A surface that mixes small hydrophobic patches with charged and polar side chains poses a double problem: a binder must cover the nonpolar parts without stranding polar groups away from water. The DUF6985 domain-containing protein from Pseudomonas presents such a site, formed largely by a helical face and a neighbouring strand. The binder is a nanobody of 122 residues, numbered sequentially along its chain rather than by an antibody scheme. All structures and changes in binding described here are predicted, not measured.

Target sequence: MNIISDPDFGELCLSSDEIWKGQCEVLFFAEAFNVELVVQTLDDDPISPVQRAAFREFESNKELICQRVEQALFAFYTENIERYRECFSPEEVNVKAPKIETISGLQNLLVLNCVKMMFNFDGDERDIGFVFEASFDPELGIGVLVTNSFVSTVDVQDFLLG

Starting nanobody: EVQLQASGGGLVQAGGSLRLSCAASGSLYNYIVMAWYRQSPGKERELVAKSGYVGTEYADSVKGRFTISNDAAKNTVDLQMNSLKPEDTAVYYCNAQTAESYVSGSDGDGVWGQGTQVTVSS

In silico complex, binder last:
Amino acid sequence: MNIISDPDFGELCLSSDEIWKGQCEVLFFAEAFNVELVVQTLDDDPISPVQRAAFREFESNKELICQRVEQALFAFYTENIERYRECFSPEEVNVKAPKIETISGLQNLLVLNCVKMMFNFDGDERDIGFVFEASFDPELGIGVLVTNSFVSTVDVQDFLLG
Amino acid sequence: EVQLQASGGGLVQAGGSLRLSCAASGSLYNYIVMAWYRQSPGKERELVAKSGYVGTEYADSVKGRFTISNDAAKNTVDLQMNSLKPEDTAVYYCNAQTAESYVSGSDGDGVWGQGTQVTVSS
């Protein structure tokens, strides 16, 4: 087990050849809490300047970025809610996939598992992944990709795993 | 409320390039869909490029030639236009939508910038 004290990320533990793990504070649905931070590297390469810039940007604009993630999840859920509701019995549907009218209605539907500093193969874009478990899609979950502080993709969480 | 300002238009030869920029005078933190539209004389305003939470969309006529990019740190939405053609001549407008505006409205709702003229000569 390799543990370091990184100037940007704080304490990181290398749990596999390409994955550093730590903690970061997030602010979702008006609540601040800590979650697992994942920094993915390739082989033995050091954490890249772009990954460091992404984290510094997140730390400096945390409320803004987290609020954008919330808004994107609300839009995504609202657009897809009927599809999700079709997957549940009448006894479960209003618990697993309730109709909601505000962003705060998402609070009990989502659990953030980790924040991931993505490895960017081809560019200098600052990519941050947010990996959620979702009551309305418990097998596939939901992932949110933030690129340069804007949400660029909401999809099942697998597009962030790798 | 956000104010949008489009710039970067001008006169260019066919085959040339231009980069349009849409600067915001306020915070874009509530805006999840950013888009560029264009309007030629006598035609309806048409979507050129849209960047939102479901990825990026381009009009078929500009695919492979135009690239939309967003940068919250710079507070801008840019449209890189390459291999320009005379039919790309139009006034170009930028647009931004909140989550609530997007789900309750149609494409093109939200906040609009003033247009910037792009003229492509043969």

At the outset, the binder's CDR1 lies against target Leu64, Gln67, Arg68 and Gln71. CDR2 pairs with the target strand at Ser152 and Val154, CDR3 reaches target Gln71, Ala75 and Thr78, and framework residues rest near target Asn148 and Phe150. Each trial mutates the binder and is compared with the parent, the best design up to that point.

The first trial is Val54Lys, in CDR2, and its predicted affinity comes out ahead of the parent's. The valine only grazes target Ser152, whereas the lysine forms a salt bridge with target Glu79. That charge pairing apparently outweighs the loss of hydrogen bonds from the binder's Leu28 backbone to target Arg68 and from its Asn30 to target Gln71. Lys54 is carried forward.

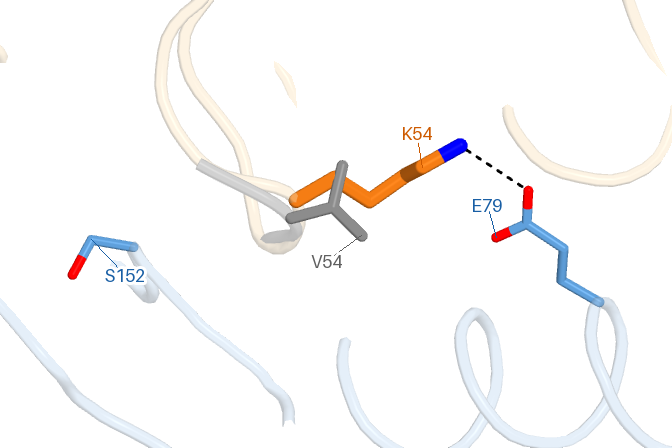
Val54Lys beside target Glu79 and Ser152, with the old side chain in gray, the new one in orange and target residues in blue. In every panel, a dashed line is a polar contact in that particular model; some don't hold up in repeat predictions, and the text doesn't count them.

Per the model, Ser27Asp/Tyr29Trp/Ala99Val probably leaves recognition of the target intact. In CDR1, Asp27 has no stable partner where serine brushed target Leu64. Trp29 extends the tyrosine's contact with Leu64 to target Asn61, Ile65 and Ser149, and its backbone hydrogen-bonds to target Arg68. In CDR3, Val99 presses on target Gln71 and Ala75, which alanine only skimmed. The extra contact brings no net gain, and the parent stays.

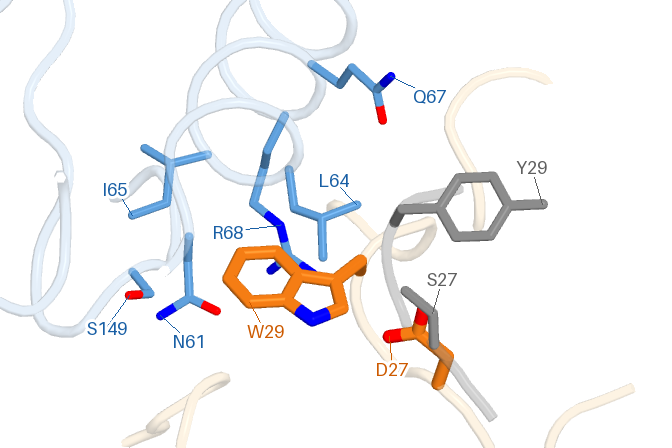
Tyr29Trp and Ser27Asp with target Asn61, Leu64, Ile65, Gln67, Arg68 and Ser149.

Consider Gly52Trp, in CDR2. Predicted affinity is sharply lowered, and the complex can no longer be modelled reliably. The glycine lies lightly against target Val151, Ser152 and Thr153, so a large, rigid indole plausibly finds no room beside this strand. The mutation is discarded.

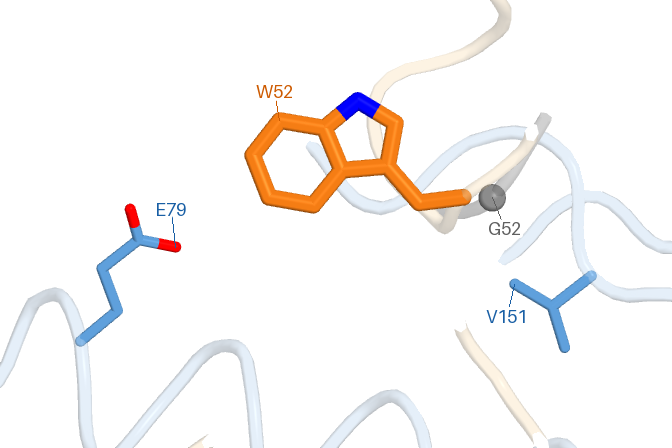
Gly52Trp near target Glu79 and Val151.

For Met34Lys, in CDR1, the predicted binding outlook is strongly negative, and no dependable binding mode emerges. Methionine lies against the ring of target Phe150. Lysine has a similar reach but ends in a charge, which is probably costly to bury there. Met34 is retained.

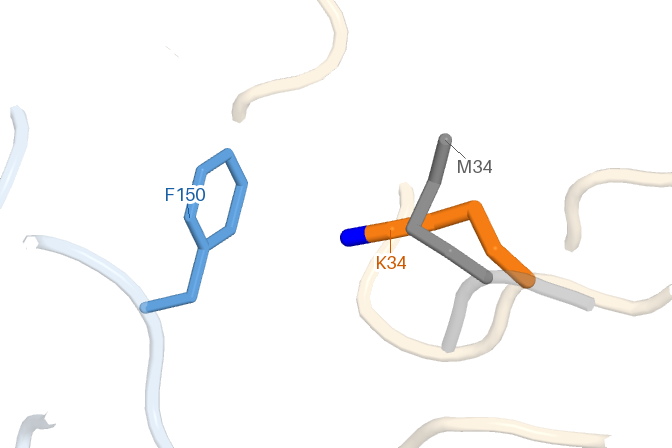
Met34Lys beside target Phe150.

Once Tyr29Trp is introduced alone, the binder is expected to bind much as before. The tryptophan keeps the tyrosine's contact with target Leu64 and adds target Gln67. Either aromatic ring seems to serve at this end of the site, and the parent is unchanged.

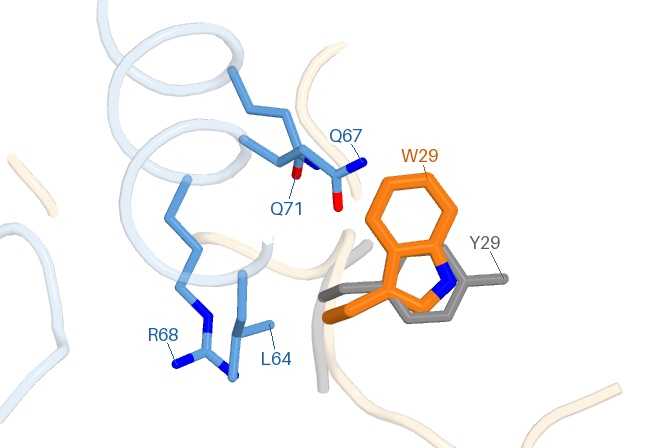
Tyr29Trp with target Leu64, Gln67, Arg68 and Gln71.

The predicted affinity of Ile32Leu/Tyr53Asp/Val103Ile falls far behind the parent's, with no credible placement on the target. In the parent, Ile32 of CDR1 touches target Gln71, and Val103 of CDR3 covers target Ala75 and Thr78. Tyr53 of CDR2 sits among target Ala72, Ala75, Phe76 and Val154 and hydrogen-bonds to target Glu79. A carboxylate in that nonpolar patch, close to a glutamate, is a natural suspect, but the mutations are not separated here. None is kept.

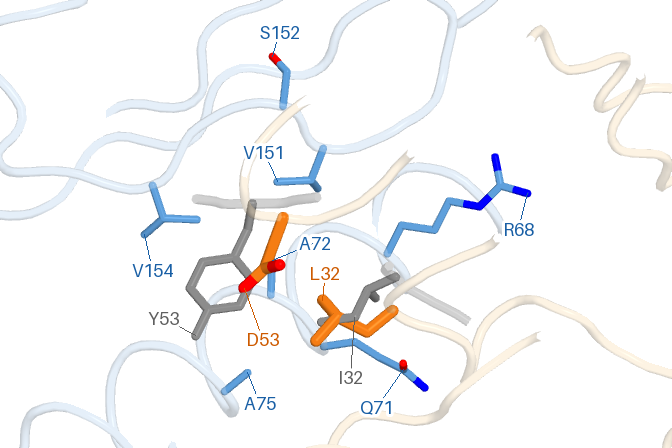
Tyr53Asp and Ile32Leu with target Arg68, Gln71, Ala72, Ala75 and Val154.

According to the model, Tyr53Phe probably enhances recognition. Removing the hydroxyl forfeits the hydrogen bond to target Glu79, but the ring keeps its nonpolar neighbours and adds target Val151, and the backbone pairing with target Val154 persists. Meanwhile the binder's Tyr102, in CDR3, takes up a hydrogen bond to Glu79. The patch appears to suit a purely hydrophobic ring, with the glutamate satisfied from elsewhere. This variant becomes the parent.

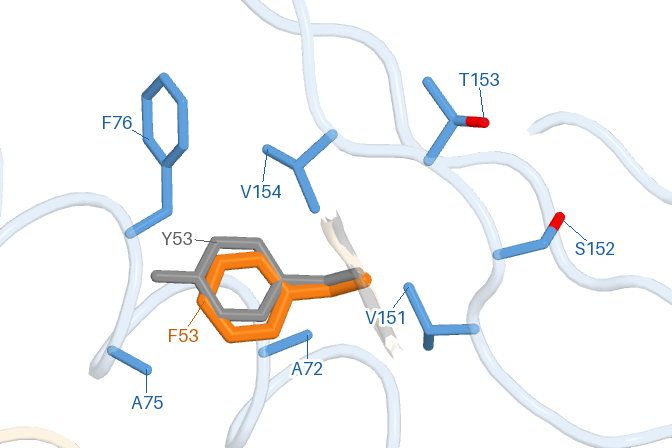
Tyr53Phe among target Ala72, Ala75, Phe76, Val151 and Val154.

With Val103Tyr, predicted affinity is greatly lowered and the binder's position becomes uncertain. The compact valine fits against target Ala75 and Thr78, where a phenol ring may simply be too large. The valine stays.

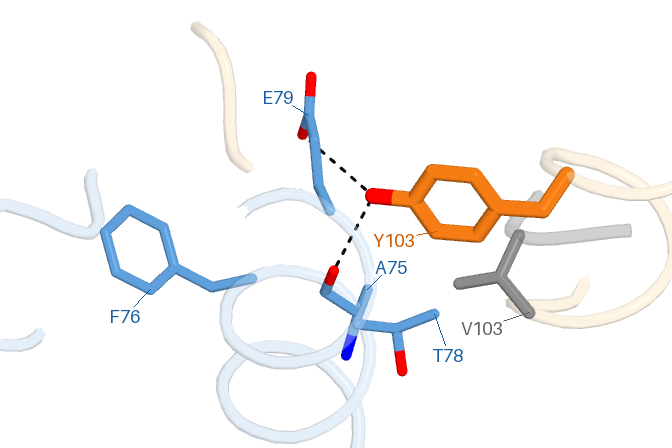
Val103Tyr with target Ala75, Phe76, Thr78 and Glu79.

The computed outlook for Tyr29Gln/Ile32Val/Ala99Ile is also very poor, and it yields no trustworthy complex. The parent's Tyr29 lies on target Leu64 and Gln67, its Ile32 on target Gln71 and Ala72, and its Ala99 on Gln71. Losing a ring, trimming one side chain and enlarging another could each disturb the fit along the helix, so the cause cannot be assigned. The set is dropped.

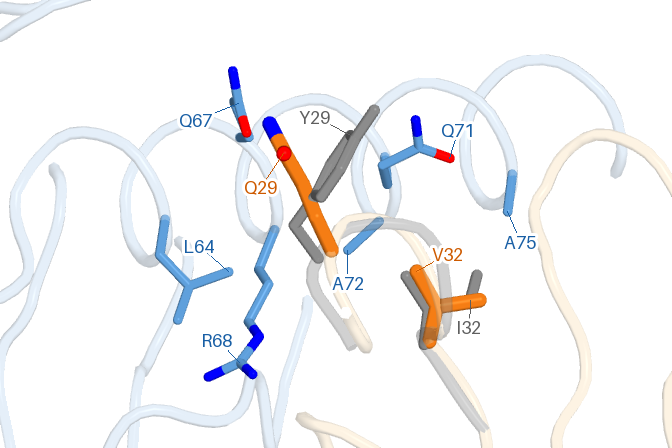
Tyr29Gln and Ile32Val, laid onto the parent's pose, with target Leu64, Gln67, Gln71 and Ala72.

With Phe53Lys in place, the binder is predicted to bind far more loosely, and no convincing arrangement is found. The mutation replaces the ring lying among target Ala72, Ala75, Phe76, Val151 and Val154 with a flexible, charged chain. Any attraction to nearby target Glu79 presumably cannot repay the lost hydrophobic burial. Phe53 is retained.

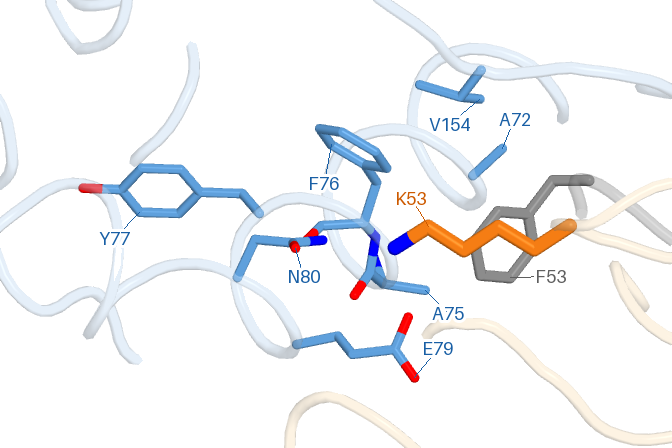
Phe53Lys, laid onto the parent's pose, with target Ala72, Ala75, Phe76, Glu79 and Val154.

Set against the parent, Ala99Asn comes out far behind in predicted affinity, again without a reliable complex. The alanine rests against target Gln71. Since valine was tolerated here alongside other mutations, the difficulty may lie more in accommodating a polar amide than in size alone. The mutation is not kept.

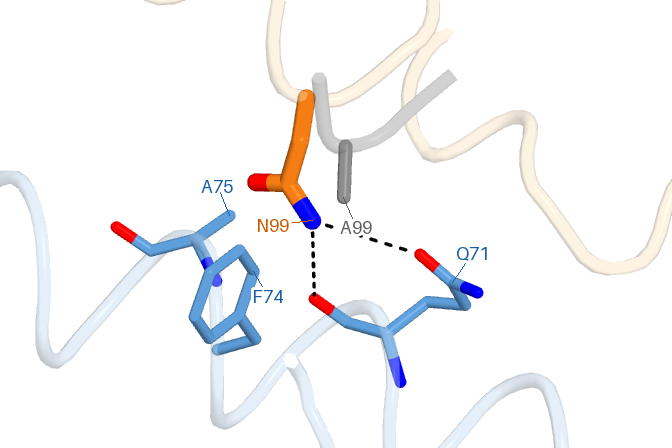
Ala99Asn with target Gln71, Phe74 and Ala75.

Per the model, Asn30Ile/Gly52Thr/Thr98Asp probably enhances recognition by a large margin. Where Asn30 only brushed target Gln71, Ile30 lies across target Leu64, Gln67, Arg68 and Gln71, whose side chains all offer nonpolar carbon. Thr52 touches the target strand only lightly, and Asp98 in CDR3 just reaches Gln71, where threonine had no stable contact. The binder's Tyr31 gains packing against target Arg68 and Phe150 and a backbone hydrogen bond to Arg68. In exchange, its Tyr29 leaves Leu64 and Gln67, and its Phe53 leaves target Ala72. The resettled CDR1 is a plausible source of the gain, although no single mutation can be credited. All three are carried forward.

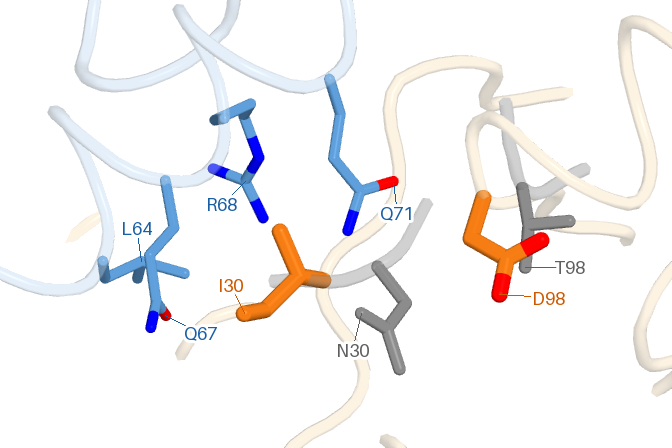
Asn30Ile and Thr98Asp with target Leu64, Gln67, Arg68 and Gln71.

Consider Thr52Val/Lys54Tyr/Tyr102Phe. Relative to the new parent, predicted affinity is severely lowered, and the binding mode is unresolved. The mutations remove both the Lys54 salt bridge and the Tyr102 hydrogen bond to target Glu79. Leaving that carboxylate without its partners is a likely explanation, though the lost hydroxyl at binder position 52 may also contribute. The parent stands.

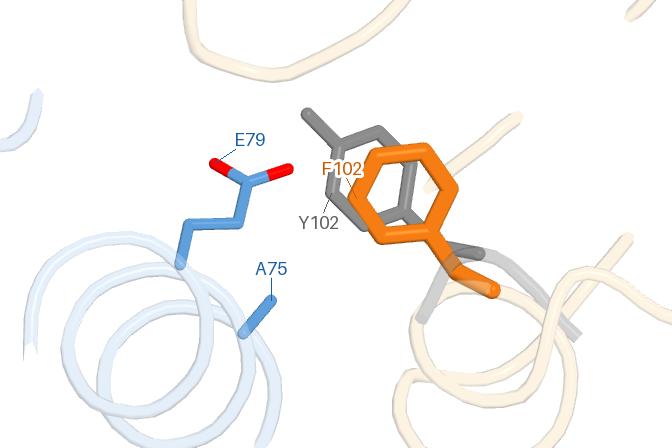
Tyr102Phe beside target Ala75 and Glu79.

For Thr52Lys, the predicted outlook is strongly negative. Like threonine, the lysine only skims target Val151 and Ser152, and it forms no salt bridge. The binder's Phe53 gains contact with target Ala72 and Val151, but its Tyr31 loses both packing and hydrogen bonding to target Arg68, and its Ser51 leaves target Phe150. The charge may shift the binder enough to loosen CDR1. Thr52 is retained.

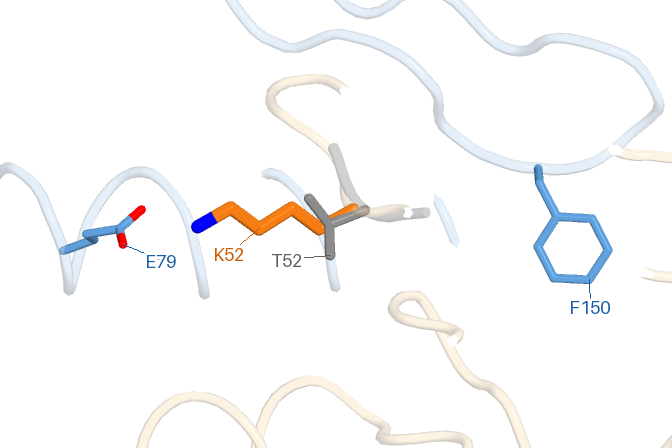
Thr52Lys with target Glu79 and Phe150.

Once Leu28Ile/Ile32Val/Val103Ala is introduced, the binder is expected to bind much more weakly. Position 28 remains marginal to target Leu64, Val32 keeps target Gln71 but trades Ala72 for Ala75, and Ala103 holds target Thr78 while losing Ala75. Although the binder's Ala99 gains target Phe74, its Tyr31 again parts from target Arg68, and its Met34 from target Phe150. The smaller side chains may support the interface less well, but their effects are not separable. The variant is set aside.

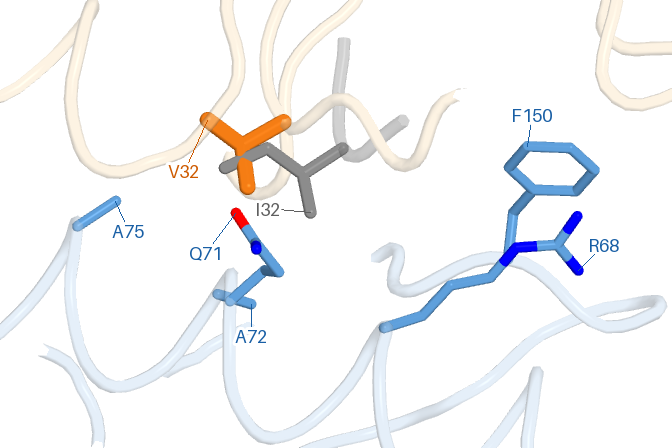
Ile32Val with target Arg68, Gln71, Ala72, Ala75 and Phe150.

The predicted affinity of Thr52Met comes out about even with the parent's. Methionine makes the same glancing contacts as threonine with target Phe150, Val151 and Ser152, while the binder's Ser51 slips off Phe150. Tolerance of this long, flexible, neutral chain suggests that lysine's problem is its charge rather than its length. The parent is kept.

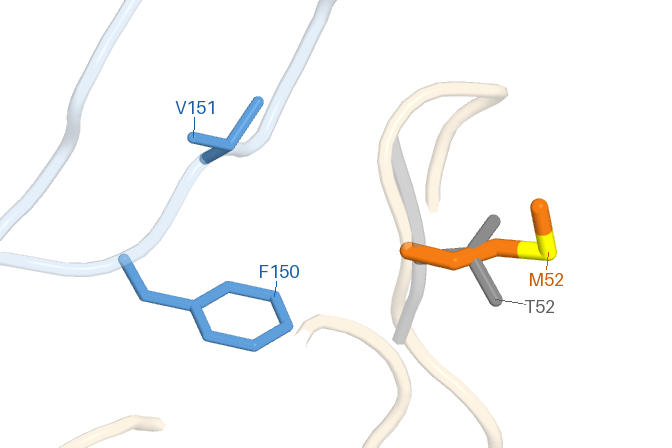
Thr52Met beside target Phe150 and Val151.

In the model, Phe53Asn probably impairs recognition severely, leaving no well-defined complex. Asparagine could in principle keep the backbone pairing with target Val154, but its small polar side chain is unlikely to replace the ring against target Ala75, Phe76 and Val154. It is not carried forward.

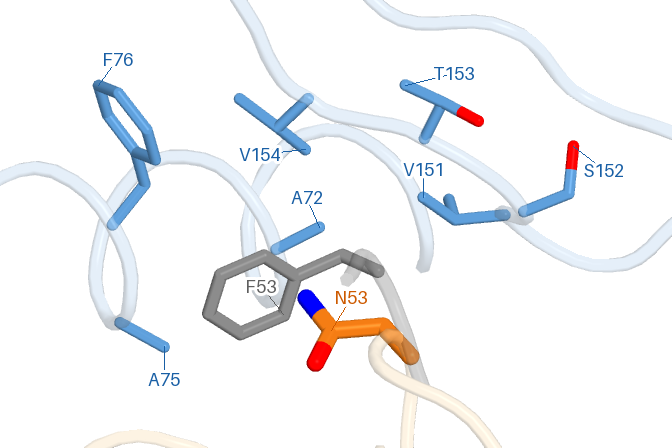
Phe53Asn among target Ala72, Ala75, Phe76, Val151 and Val154.

The best design overall therefore carries Asn30Ile/Gly52Thr/Tyr53Phe/Val54Lys/Thr98Asp. It is predicted to bind far better than the starting nanobody, and its interface is modelled with confidence.

Final nanobody: EVQLQASGGGLVQAGGSLRLSCAASGSLYIYIVMAWYRQSPGKERELVAKSTFKGTEYADSVKGRFTISNDAAKNTVDLQMNSLKPEDTAVYYCNAQDAESYVSGSDGDGVWGQGTQVTVSS

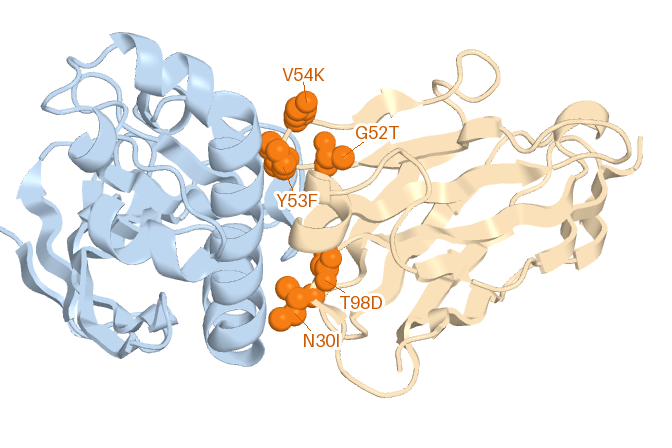
The whole final complex, with the target in pale blue, the binder in pale orange and the side chains that differ from the start as orange spheres.

For this target, the predictions favor an aromatic ring at binder position 53, preferably phenylalanine, against target Ala75, Phe76 and Val154, with backbone pairing to the strand. They favor Lys54 and Tyr102 as polar partners for target Glu79. In CDR1, the preferred arrangement has Ile30 and Ile32 along the helix, Tyr31 engaging target Arg68 and Phe150, and Met34 against Phe150. CDR3 appears to need compact nonpolar residues, with Ala99 by target Gln71 and Val103 over target Ala75 and Thr78. Binder position 52 accepts threonine or methionine, and enlarging the ring at 29 brings no evident gain. The predictions argue against charged or small polar side chains at 53, lysine at 34 or 52, asparagine at 99, bulky rings at 52 or 103, and combinations that deprive target Glu79 of its partners or pull the binder's Tyr31 away from target Arg68.